Antibody variants against an acidic site on an endoribonuclease L-PSP-like protein

The site posed the problem of covering a surface crowded with carboxylates, which are costly to take out of water without a compensating charge or hydrogen bond. It lay on an endoribonuclease L-PSP/chorismate mutase-like protein from Hypocreomycetidae, and the binder was an antibody Fv. Every structure and binding outcome here was computed by a prediction model, and none was measured.

Target sequence: MSHLRNYSYEKHGVWNRDNYHYVQAIRVGDRIECSGQGGWDHTTGEFKKDLGEHIDQAFANVDRCLKDAGGEGWDQVFRVNSYHIHLSDEVQEHMVRNFRKYMPNVHSLWTCVEVTRLGGGPDMWVEIEVSAHDPEGAAKAASEAGIKQ

Starting antibody, numbered sequentially along each chain: VH: EVQLVQSGAEVKKPGASVKVSCKASGYSKELRVVHWVRQAPGQGLEWIGGIFAFVDIAKYRQKFQGRVTMTADTSTSTVYMELSSLRSEDTAVYYCARNRYDKDDPRTSDAFGVWGQGTLVTVSS VL: DVQVTQSPSSLSASVGDRVTITCRSSQSLLRGSGRNDLSWYLHKPGKAPQLLIYEASTRASGVPDRFSGSGSGTDFTLTISSLQPEDFATYYCMQYLQFPRTFGQGTKVEIK

Modelled complex:
């Protein structure tokens, strides 16, 4: 049995936990490790048809994922891996625009690659996975679970 | 449909600077990534540089580095190219071009989809 | 930098002729996805350049189907199946795999 706390945000995350046997985030001590987030609406699962809105939604989903795990969001992210169906100038511009919006005071590691297919099907154009460092949230989570730090 | 409308012809002396504007208009008037390309008399097309308008980051061909500045004003949907220390060989038609964008196509291409009408810059003594 | 070279530099043709222009890249333009970052433009003096073909073989919207592109990797071809009066112009290929963007030197298609 894993001693690691896991998190699945409503509704998309819980649905995937129940149907595909995976979670959206796991806390590993001071780290929050997230599954890749696409541009889906977290309640309907539908994808935006505009590239910029699709990428914006993926960033919002990462933020949701981190906060559901007790973190503070993007300011705690130190590593970003992004996967793109077509890695164009416009894609890179939208990624940088969102990094500036969500991480105005910090910089993260970033690896981005082009791929031929993503697991969410042909309407999924980006997947963003992150790692975050959250020592205060880790202490709170341990206290709530009754685990001595 | 998007159109790119450029500022009018300019006549300059050697050593001066020129600033050419390029304004996006129409239904899809977002700037996105805009490039500048020139054609000197009897010559082919030459890429000068490009600007990522949403993040105000420009990339220049090395031969123009230090003489060219590209800026964007997204509130007016306008990009500018300023070329300084002009020489007679800078006489050319200067075009702006935007990366192709198709709202109904989930993929984008970095090919130059829409072009401005061109701006003649003449550098003469 | 990636260099692209066109052939021929000019050609003479009559209305109705089949015209073929080649573009060779100094390195492969083929992405891992199978797409090629090569485009073709038409340019007449006093007019803006016009995108004809992108991704080596995809016709831009509104471009007549007598224009076609082919090739992959380093060798590319623009074909005009039946030349029309409005097709007398200079044609350019451009690579957009990386910065700086680079054009071929151009191919002038003239009336015979």
């Amino acid at each position: 049995m894993s001693h690691l706390r896991n998190y699945s945000y409503e509704k998309h995350g819980v649905w995937n936990r129940d149907n595909y046997h995976y979670v959206q985030a796991i806390r590993v001590g001071d780290r929050i490790e997230c599954s890749g987030q696409g541009g889906w609406d977290h309640t309907t699962g539908e994808f935006k048809k505009d590239l910029g809105e699709h990428i914006d939604q993926a960033f919002a989903n990462v933020d949701r994922c981190l906060k559901d795990a007790g973190g503070e969001g993007w300011d705690q992210v130190f590593r970003v891996n992004s996967y793109h169906i077509h890695l164009s100038d416009e894609v890179q511009e939208h990624m940088v625009r969102n990094f500036r919006k969500y991480m105005p005071n910090v910089h993260s590691l970033w690896t981005c690659v082009e791929v031929t297919r993503l697991g969410g099907g042909p309407d999924m154009w980006v997947e963003i996975e992150v790692s975050a460092h959250d020592p205060e949230g880790a202490a709170k989570a341990a206290s709530e679970a009754g685990i001595k730090q | 449909e998007v159109q790119l409308v450029q500022s009018g012809a300019e006549v300059k002396k050697p050593g001066a600077s020129v600033k050419v504007s390029c304004k996006a208009s129409g239904y899809s008037k977002e700037l996105r990534v805009v490039h500048w390309v020139r054609q000197a008399p009897g010559q082919g097309l030459e890429w000068i540089g490009g600007i990522f308008a949403f993040v105000d980051i420009a990339k220049y061909r090395q031969k123009f580095q230090g003489r060219v500045t590209m800026t964007a004003d997204t509130s007016t949907s306008t990009v500018y190219m300023e070329l300084s220390s002009l020489r007679s060989e800078d006489t050319a038609v200067y075009y702006c071009a935007r990366n192709r964008y198709d709202k109904d196509d989930p993929r984008t291409s970095d090919a130059f989809g829409v072009w401005g009408q061109g701006t003649l810059v003449t550098v003469s003594s | 930098d990636v260099q692209v070279t066109q052939s021929p530099s000019s050609l003479s043709a009559s209305v109705g002729d089949r015209v073929t222009i080649t573009c060779r890249s100094s390195q492969s333009l083929l992405r891992g996805s199978g797409r090629n970052d090569l485009s073709w433009y038409l340019h007449k003096p006093g007019k803006a350049p016009q995108l004809l073909i992108y991704e080596a073989s995809t016709r831009a919207s509104g471009v007549p189907d007598r224009f076609s592109g082919s090739g992959s990797g380093t060798d590319f071809t623009l074909t005009i199946s039946s030349l029309q009066p409005e097709d007398f112009a200079t044609y350019y290929c451009m690579q957009y795999l990386q910065f700086p963007r680079t054009f071929g030197q151009g191919t002038k298609v003239e009336i015979k």

Target Asp89, Glu90 and Glu93 shared a helix, with Asp50 on a loop and Glu114 on a strand. Target Leu51, Ile85, Val96 and Trp125 offered nonpolar surface. Each design was made from, and compared with, the best one so far, called the template.

The first design carried heavy-chain Phe52Met/Asp104Tyr. Phe52, in CDR-H2, had rested against target Asp89 and Glu93, while Asp104, in CDR-H3, had made no lasting contact. Predicted binding was stronger, and this became the template. Met52 kept both contacts, Tyr104 reached target Lys49, and heavy-chain Lys103 and Thr108 settled against target Asp50 and Glu90, respectively. Removing a negative charge near an acidic surface may have helped, although neither replacement was tested alone.

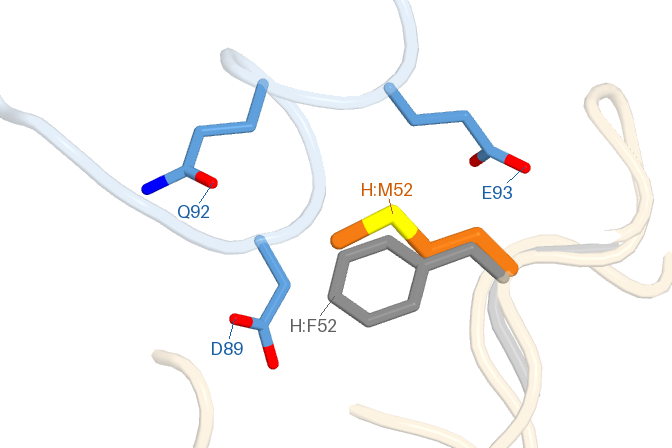
Heavy-chain Phe52Met beside target Asp89, Gln92 and Glu93, with the old side chain gray, the new one orange and target residues blue. Dashes in these pictures mark polar contacts in a single prediction; some don't hold up in repeat predictions, and the text doesn't count them.

Heavy-chain Tyr104Asn/Asp110Ser came next, with light-chain Arg35Lys. Tyr104 had touched target Lys49, and Arg35 had grazed target His86. Asp110, in CDR-H3, had lain against target Ser88 and Asp89, hydrogen bonding to the latter's backbone despite their like charges. The design was predicted to bind more weakly. Asn104 and Lys35 found no steady partners, Ser110 barely reached the helix, and heavy-chain Arg32 lost its salt bridge to target Glu90. These losses apparently outweighed any relief of repulsion.

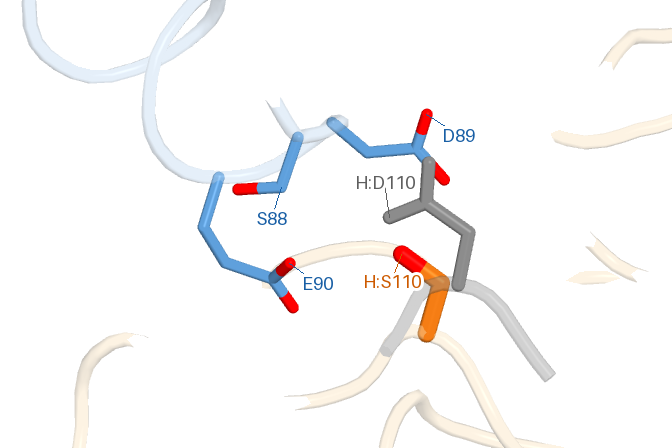
Heavy-chain Asp110Ser beside target Ser88, Asp89 and Glu90.

Light-chain Arg31Gln/Ser33Asn altered CDR-L1. Arg31 had lain against target His86, hydrogen bonded to the backbone of target Leu87 and formed a salt bridge with target Glu114. Ser33 had only brushed target Glu114 and Thr116. Predicted binding was far weaker, and the antibody could not be placed reliably. Losing arginine's charge and reach was the likeliest cause.

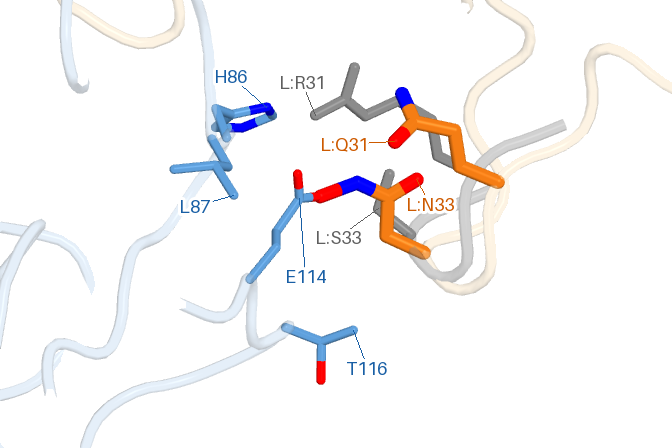
Light-chain Arg31Gln/Ser33Asn with target His86, Leu87, Glu114 and Thr116.

Heavy-chain Lys103Arg/Arg107Leu was combined with light-chain Phe99Thr. In CDR-H3, Lys103 had made a salt bridge to target Asp50 and a backbone hydrogen bond to target Leu51, while Arg107 had covered target Ile85 and His86. Phe99, in CDR-L3, had skimmed target Asp89. Modelled binding weakened sharply, leaving no trustworthy structure. Position 103 stayed positive, so its altered shape or the charge lost at 107 may have mattered, but the replacements could not be separated.

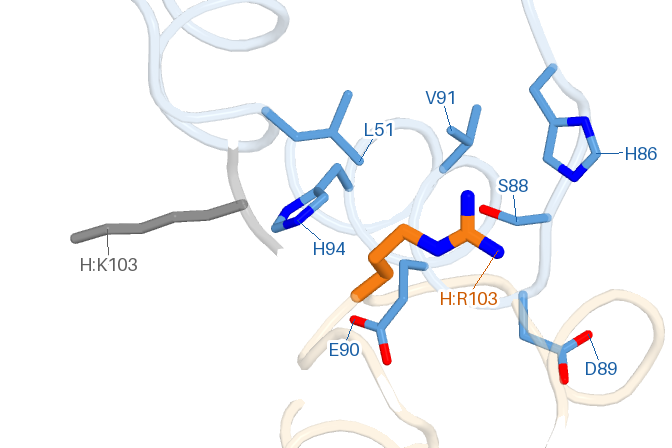
Heavy-chain Lys103Arg laid onto the template's pose, with target residues including Leu51, His86, Glu90 and His94.

Another design joined heavy-chain Val33Ala to light-chain Ser33Asn/Arg35Lys. Val33, in CDR-H1, had pressed against target Asp89, whereas Ser33 had only brushed target Glu114 and Thr116, and Arg35 target His86. The prediction was for weaker binding. Light-chain Asn33 gained a hydrogen bond to target Glu114 and Lys35 stayed peripheral, but heavy-chain Ala33 scarcely met the helix and heavy-chain Thr108 left target Glu90. The new bond probably did not repay the lost packing.

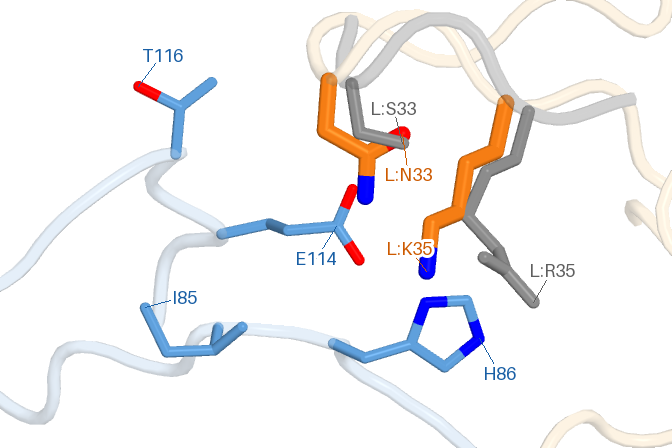
Light-chain Ser33Asn/Arg35Lys near target Ile85, His86, Glu114 and Thr116.

Heavy-chain Phe54Asp/Lys103Glu was paired with light-chain Arg31Lys. Phe54, in CDR-H2, had held target Glu93 through packing and a backbone hydrogen bond, while Lys103 and Arg31 had bridged to target Asp50 and Glu114, respectively. Predicted binding was much weaker, with no dependable arrangement of the complex. Two new carboxylates at positions facing target carboxylates made repulsion a plausible explanation.

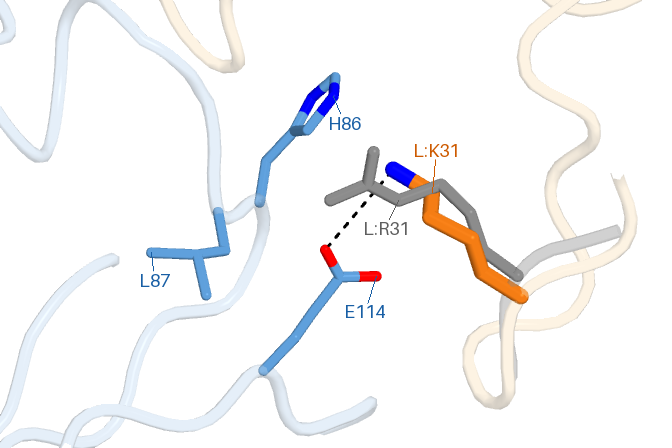
Light-chain Arg31Lys with target His86, Leu87 and Glu114.

Heavy-chain Arg107Thr and light-chain Arg101Thr exchanged two arginines for a short, neutral side chain. Arg107 had lain across target Ile85 and His86, and Arg101, in CDR-L3, had formed a salt bridge with target Asp89. Computed binding was far weaker. The model settled on no clear pose, so the cost of lost packing and two fewer positive charges could only be inferred.

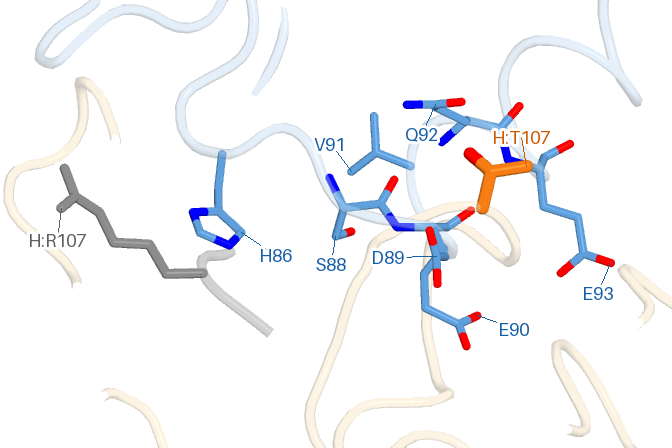
Heavy-chain Arg107Thr superimposed on the template's pose, with target His86 and Ser88 through Glu93.

Heavy-chain Val33Ala/Thr108Ser/Asp110Asn changed three residues around the start of the target helix, where Val33 had touched Asp89, Thr108 had touched Glu90, and Asp110 had met Ser88 and Asp89. Binding was predicted to be weaker. Asn110 kept the hydrogen bond to the target Asp89 backbone, and Ser108 made a backbone hydrogen bond to target His86. However, Ala33 barely reached target Asp89, and heavy-chain Met52 lost its contact there. As in the earlier Val33Ala design, looser packing was a likely cost.

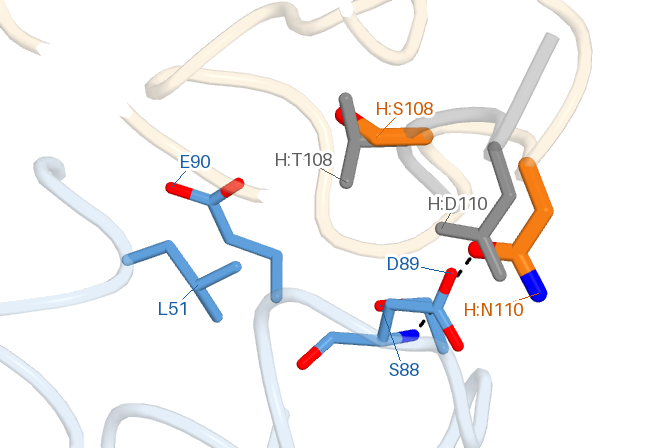
Heavy-chain Thr108Ser/Asp110Asn with target Leu51, Ser88, Asp89 and Glu90.

Light-chain Arg31Tyr/Arg101Lys replaced the arginines that had bridged to target Glu114 and Asp89, respectively. Weaker predicted binding followed. Tyr31 had no consistent contact, Lys101 only grazed target Asp89, and heavy-chain Asn99 lost its hydrogen bond to that residue. Light-chain Arg35 took over the salt bridge to target Glu114, which may have limited the damage.

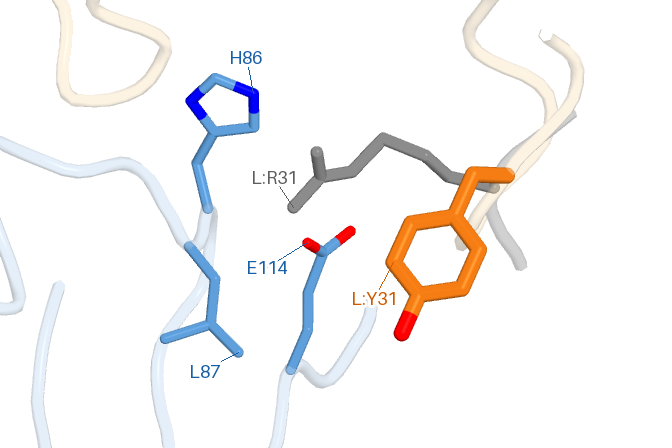
Light-chain Arg31Tyr beside target His86, Leu87 and Glu114.

Heavy-chain Arg107Tyr/Thr108Arg was tried with light-chain Arg31Thr. Arg107 had covered target Ile85 and His86, Thr108 had met target Glu90, and Arg31 had engaged target His86, Leu87 and Glu114. Predicted binding came out weaker. Tyr107 preserved the packing, and Arg108 reached target Leu51 and formed a salt bridge with target Glu90. Thr31 hardly touched target Glu114, which light-chain Ser33 and Arg35 engaged instead. These gains seemingly fell short of what Arg31 had supplied.

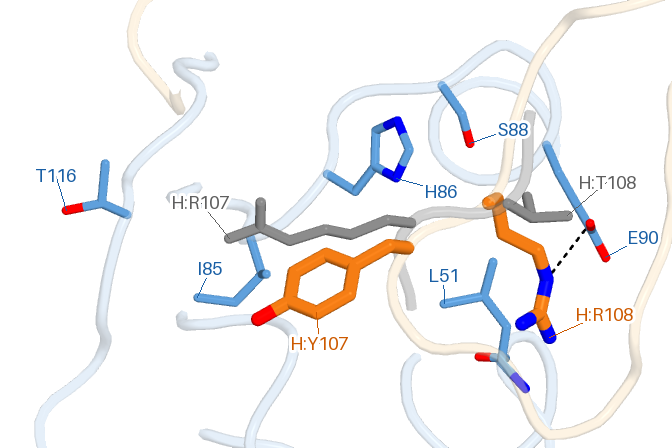
Heavy-chain Arg107Tyr/Thr108Arg among target residues including Leu51, Ile85, His86 and Glu90.

Heavy-chain Asn99His/Pro106Asn lay wholly in CDR-H3. Asn99 had hydrogen bonded to target Asp89, and Pro106 had nestled against target Ile85 and Trp125. The model predicted far weaker binding. His99 touched target Asp89 without the bond, Asn106 kept target Trp125 and bonded to the backbone of target Pro122, and heavy-chain Tyr101 came off target Glu90. Both the missing bond and the loss of proline's rigidity could have contributed.

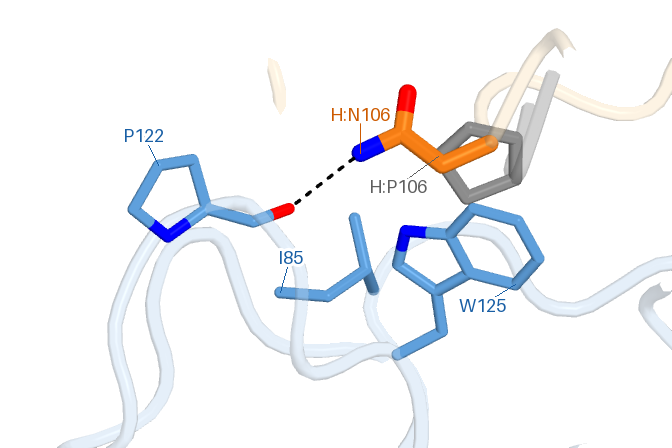
Heavy-chain Pro106Asn with target Ile85, Pro122 and Trp125.

Heavy-chain Phe54Tyr/Asp110Gly was combined with light-chain Arg101Gln. Phe54 had held target Glu93, Asp110 had sat against target Ser88 and Asp89, and Arg101 had bridged to that same Asp89. Predicted binding was stronger, and the design became the template. Tyr54 kept phenylalanine's contacts, while Gly110 and Gln101 made no steady ones. Heavy-chain Arg32 moved its salt bridge from target Glu90 to Glu93, and heavy-chain Asn99 moved its hydrogen bond from target Asp89 to Glu90, which heavy-chain Val33 now also touched.

Earlier designs had replaced either Asp110 or Arg101, always with weaker predicted binding. Removing both may have eased repulsion at target Asp89 while preserving net charge, although glycine's small size or the new tyrosine could also have been responsible.

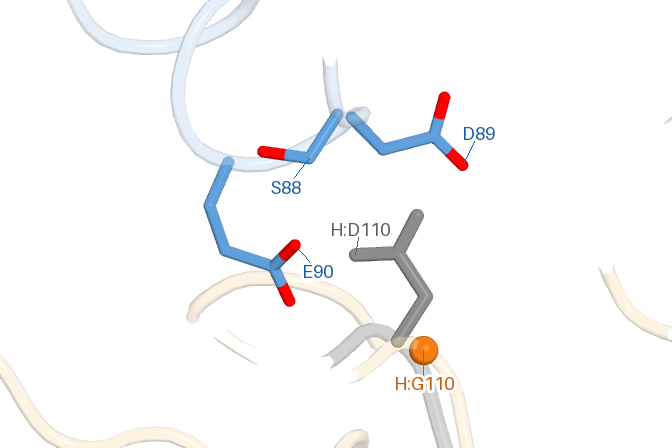
Heavy-chain Asp110Gly beside target Ser88, Asp89 and Glu90.

Heavy-chain Tyr54Ala/Pro106Ala replaced two rings, which had rested on target Glu93 and Trp125, respectively. Predicted binding was far weaker than the new template's. Both alanines kept those contacts, and Ala106 also reached target Leu51, but heavy-chain Arg32 lost its salt bridge to target Glu93. The contacts alone did not explain so large a change.

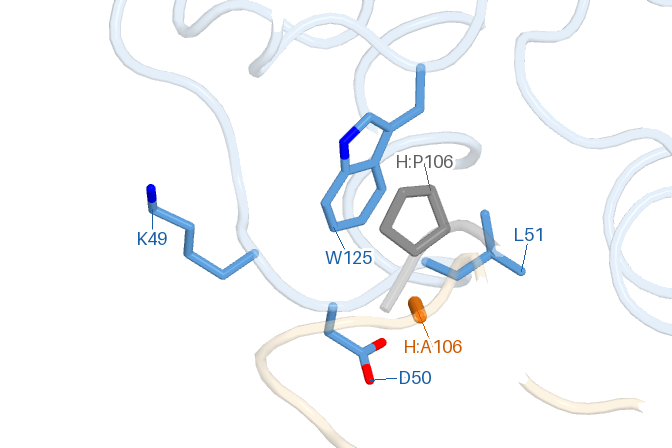
Heavy-chain Pro106Ala with target Lys49, Asp50, Leu51 and Trp125.

Heavy-chain Met52Phe/Tyr54Leu/Val55Ile reshaped CDR-H2. Met52 had touched target Asp89 and Glu93, and Tyr54 the latter. Val55 had fitted against target Glu93, Val96 and Arg97, with a backbone hydrogen bond to target Arg100. Much weaker binding was predicted, and no reliable complex emerged. Phe52 had been accommodated in the starting antibody, so a poor fit at 54 or 55 seemed the likelier cause.

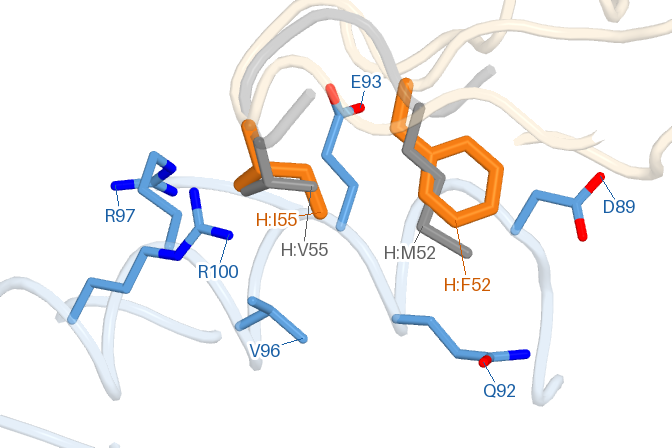
Heavy-chain Met52Phe/Val55Ile along target Asp89, Gln92, Glu93, Val96, Arg97 and Arg100.

In heavy-chain Arg32Asn/Met52Asp/Tyr104Asp, each heavy-chain CDR took one replacement. Arg32 had bridged to target Glu93, Met52 had lain on target Asp89 and Glu93, and Tyr104 had, in this template, leaned on target Asp50. Computed binding was far weaker, and the antibody's position was uncertain. Removing a positive charge and adding two negative ones probably set the loops against the acidic surface.

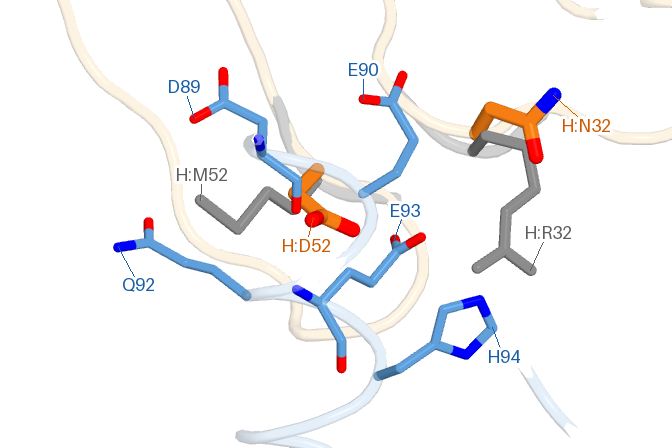
Heavy-chain Arg32Asn/Met52Asp laid onto the template's pose, with target Asp89, Glu90, Gln92, Glu93 and His94.

Heavy-chain Pro106Tyr/Arg107Thr changed adjacent CDR-H3 residues. Pro106 had touched target Trp125, and Arg107 target Ile85 and His86. Predicted binding weakened greatly, with no credible pose to inspect. Together with the earlier replacements at these positions, this suggested that the loop's shape and packing were easily disturbed.

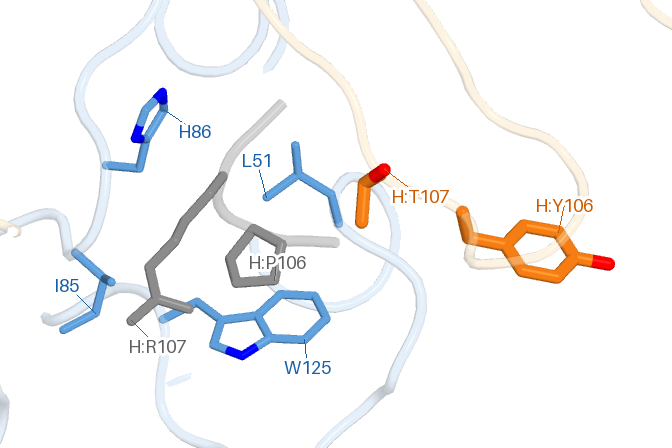
Heavy-chain Pro106Tyr/Arg107Thr superimposed on the template's pose, with target Leu51, Ile85, His86 and Trp125.

The best design overall carried heavy-chain Phe52Met/Phe54Tyr/Asp104Tyr/Asp110Gly and light-chain Arg101Gln. Its predicted binding was far stronger than the starting antibody's, and its interface was modelled with moderate confidence.

Final sequence: VH: EVQLVQSGAEVKKPGASVKVSCKASGYSKELRVVHWVRQAPGQGLEWIGGIMAYVDIAKYRQKFQGRVTMTADTSTSTVYMELSSLRSEDTAVYYCARNRYDKYDPRTSGAFGVWGQGTLVTVSS VL: DVQVTQSPSSLSASVGDRVTITCRSSQSLLRGSGRNDLSWYLHKPGKAPQLLIYEASTRASGVPDRFSGSGSGTDFTLTISSLQPEDFATYYCMQYLQFPQTFGQGTKVEIK

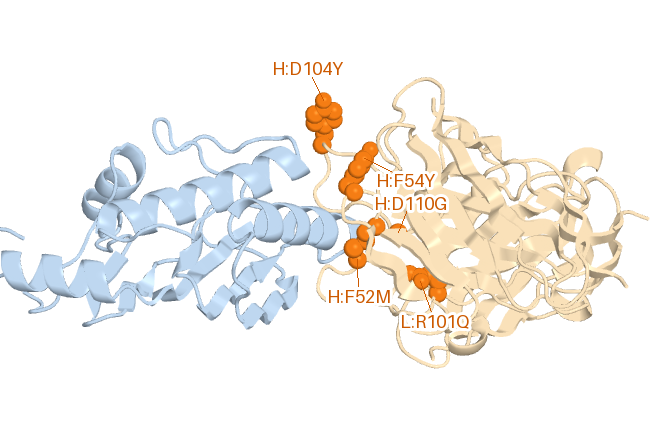
The whole final complex, with the target pale blue, the antibody pale orange and side chains that differ from the start as orange spheres.

Because replacements always came in groups, the preferences at single positions remained inferences. The predictions favored positive side chains paired with particular target acids: heavy-chain Arg32 with Glu93, Lys59 with Asp89 and Lys103 with Asp50, and light-chain Arg31 with Glu114. Along the target helix they favored close packing from heavy-chain Val33, Met52, Val55 and an aromatic residue at 54, with heavy-chain Asn99 and Tyr101 hydrogen bonding to target Glu90 and His94. In CDR-H3 they favored Tyr104 beside target Asp50, Pro106 on target Trp125 and the long Arg107 across target Ile85 and His86. Not every salt bridge was needed, since light-chain Gln101 served alongside heavy-chain Gly110 and Tyr54. The predictions disfavored carboxylates at heavy-chain 52, 54, 103 and 104, trimming heavy-chain Val33 to alanine, and every design that replaced heavy-chain Pro106, heavy-chain Arg107 or light-chain Arg31.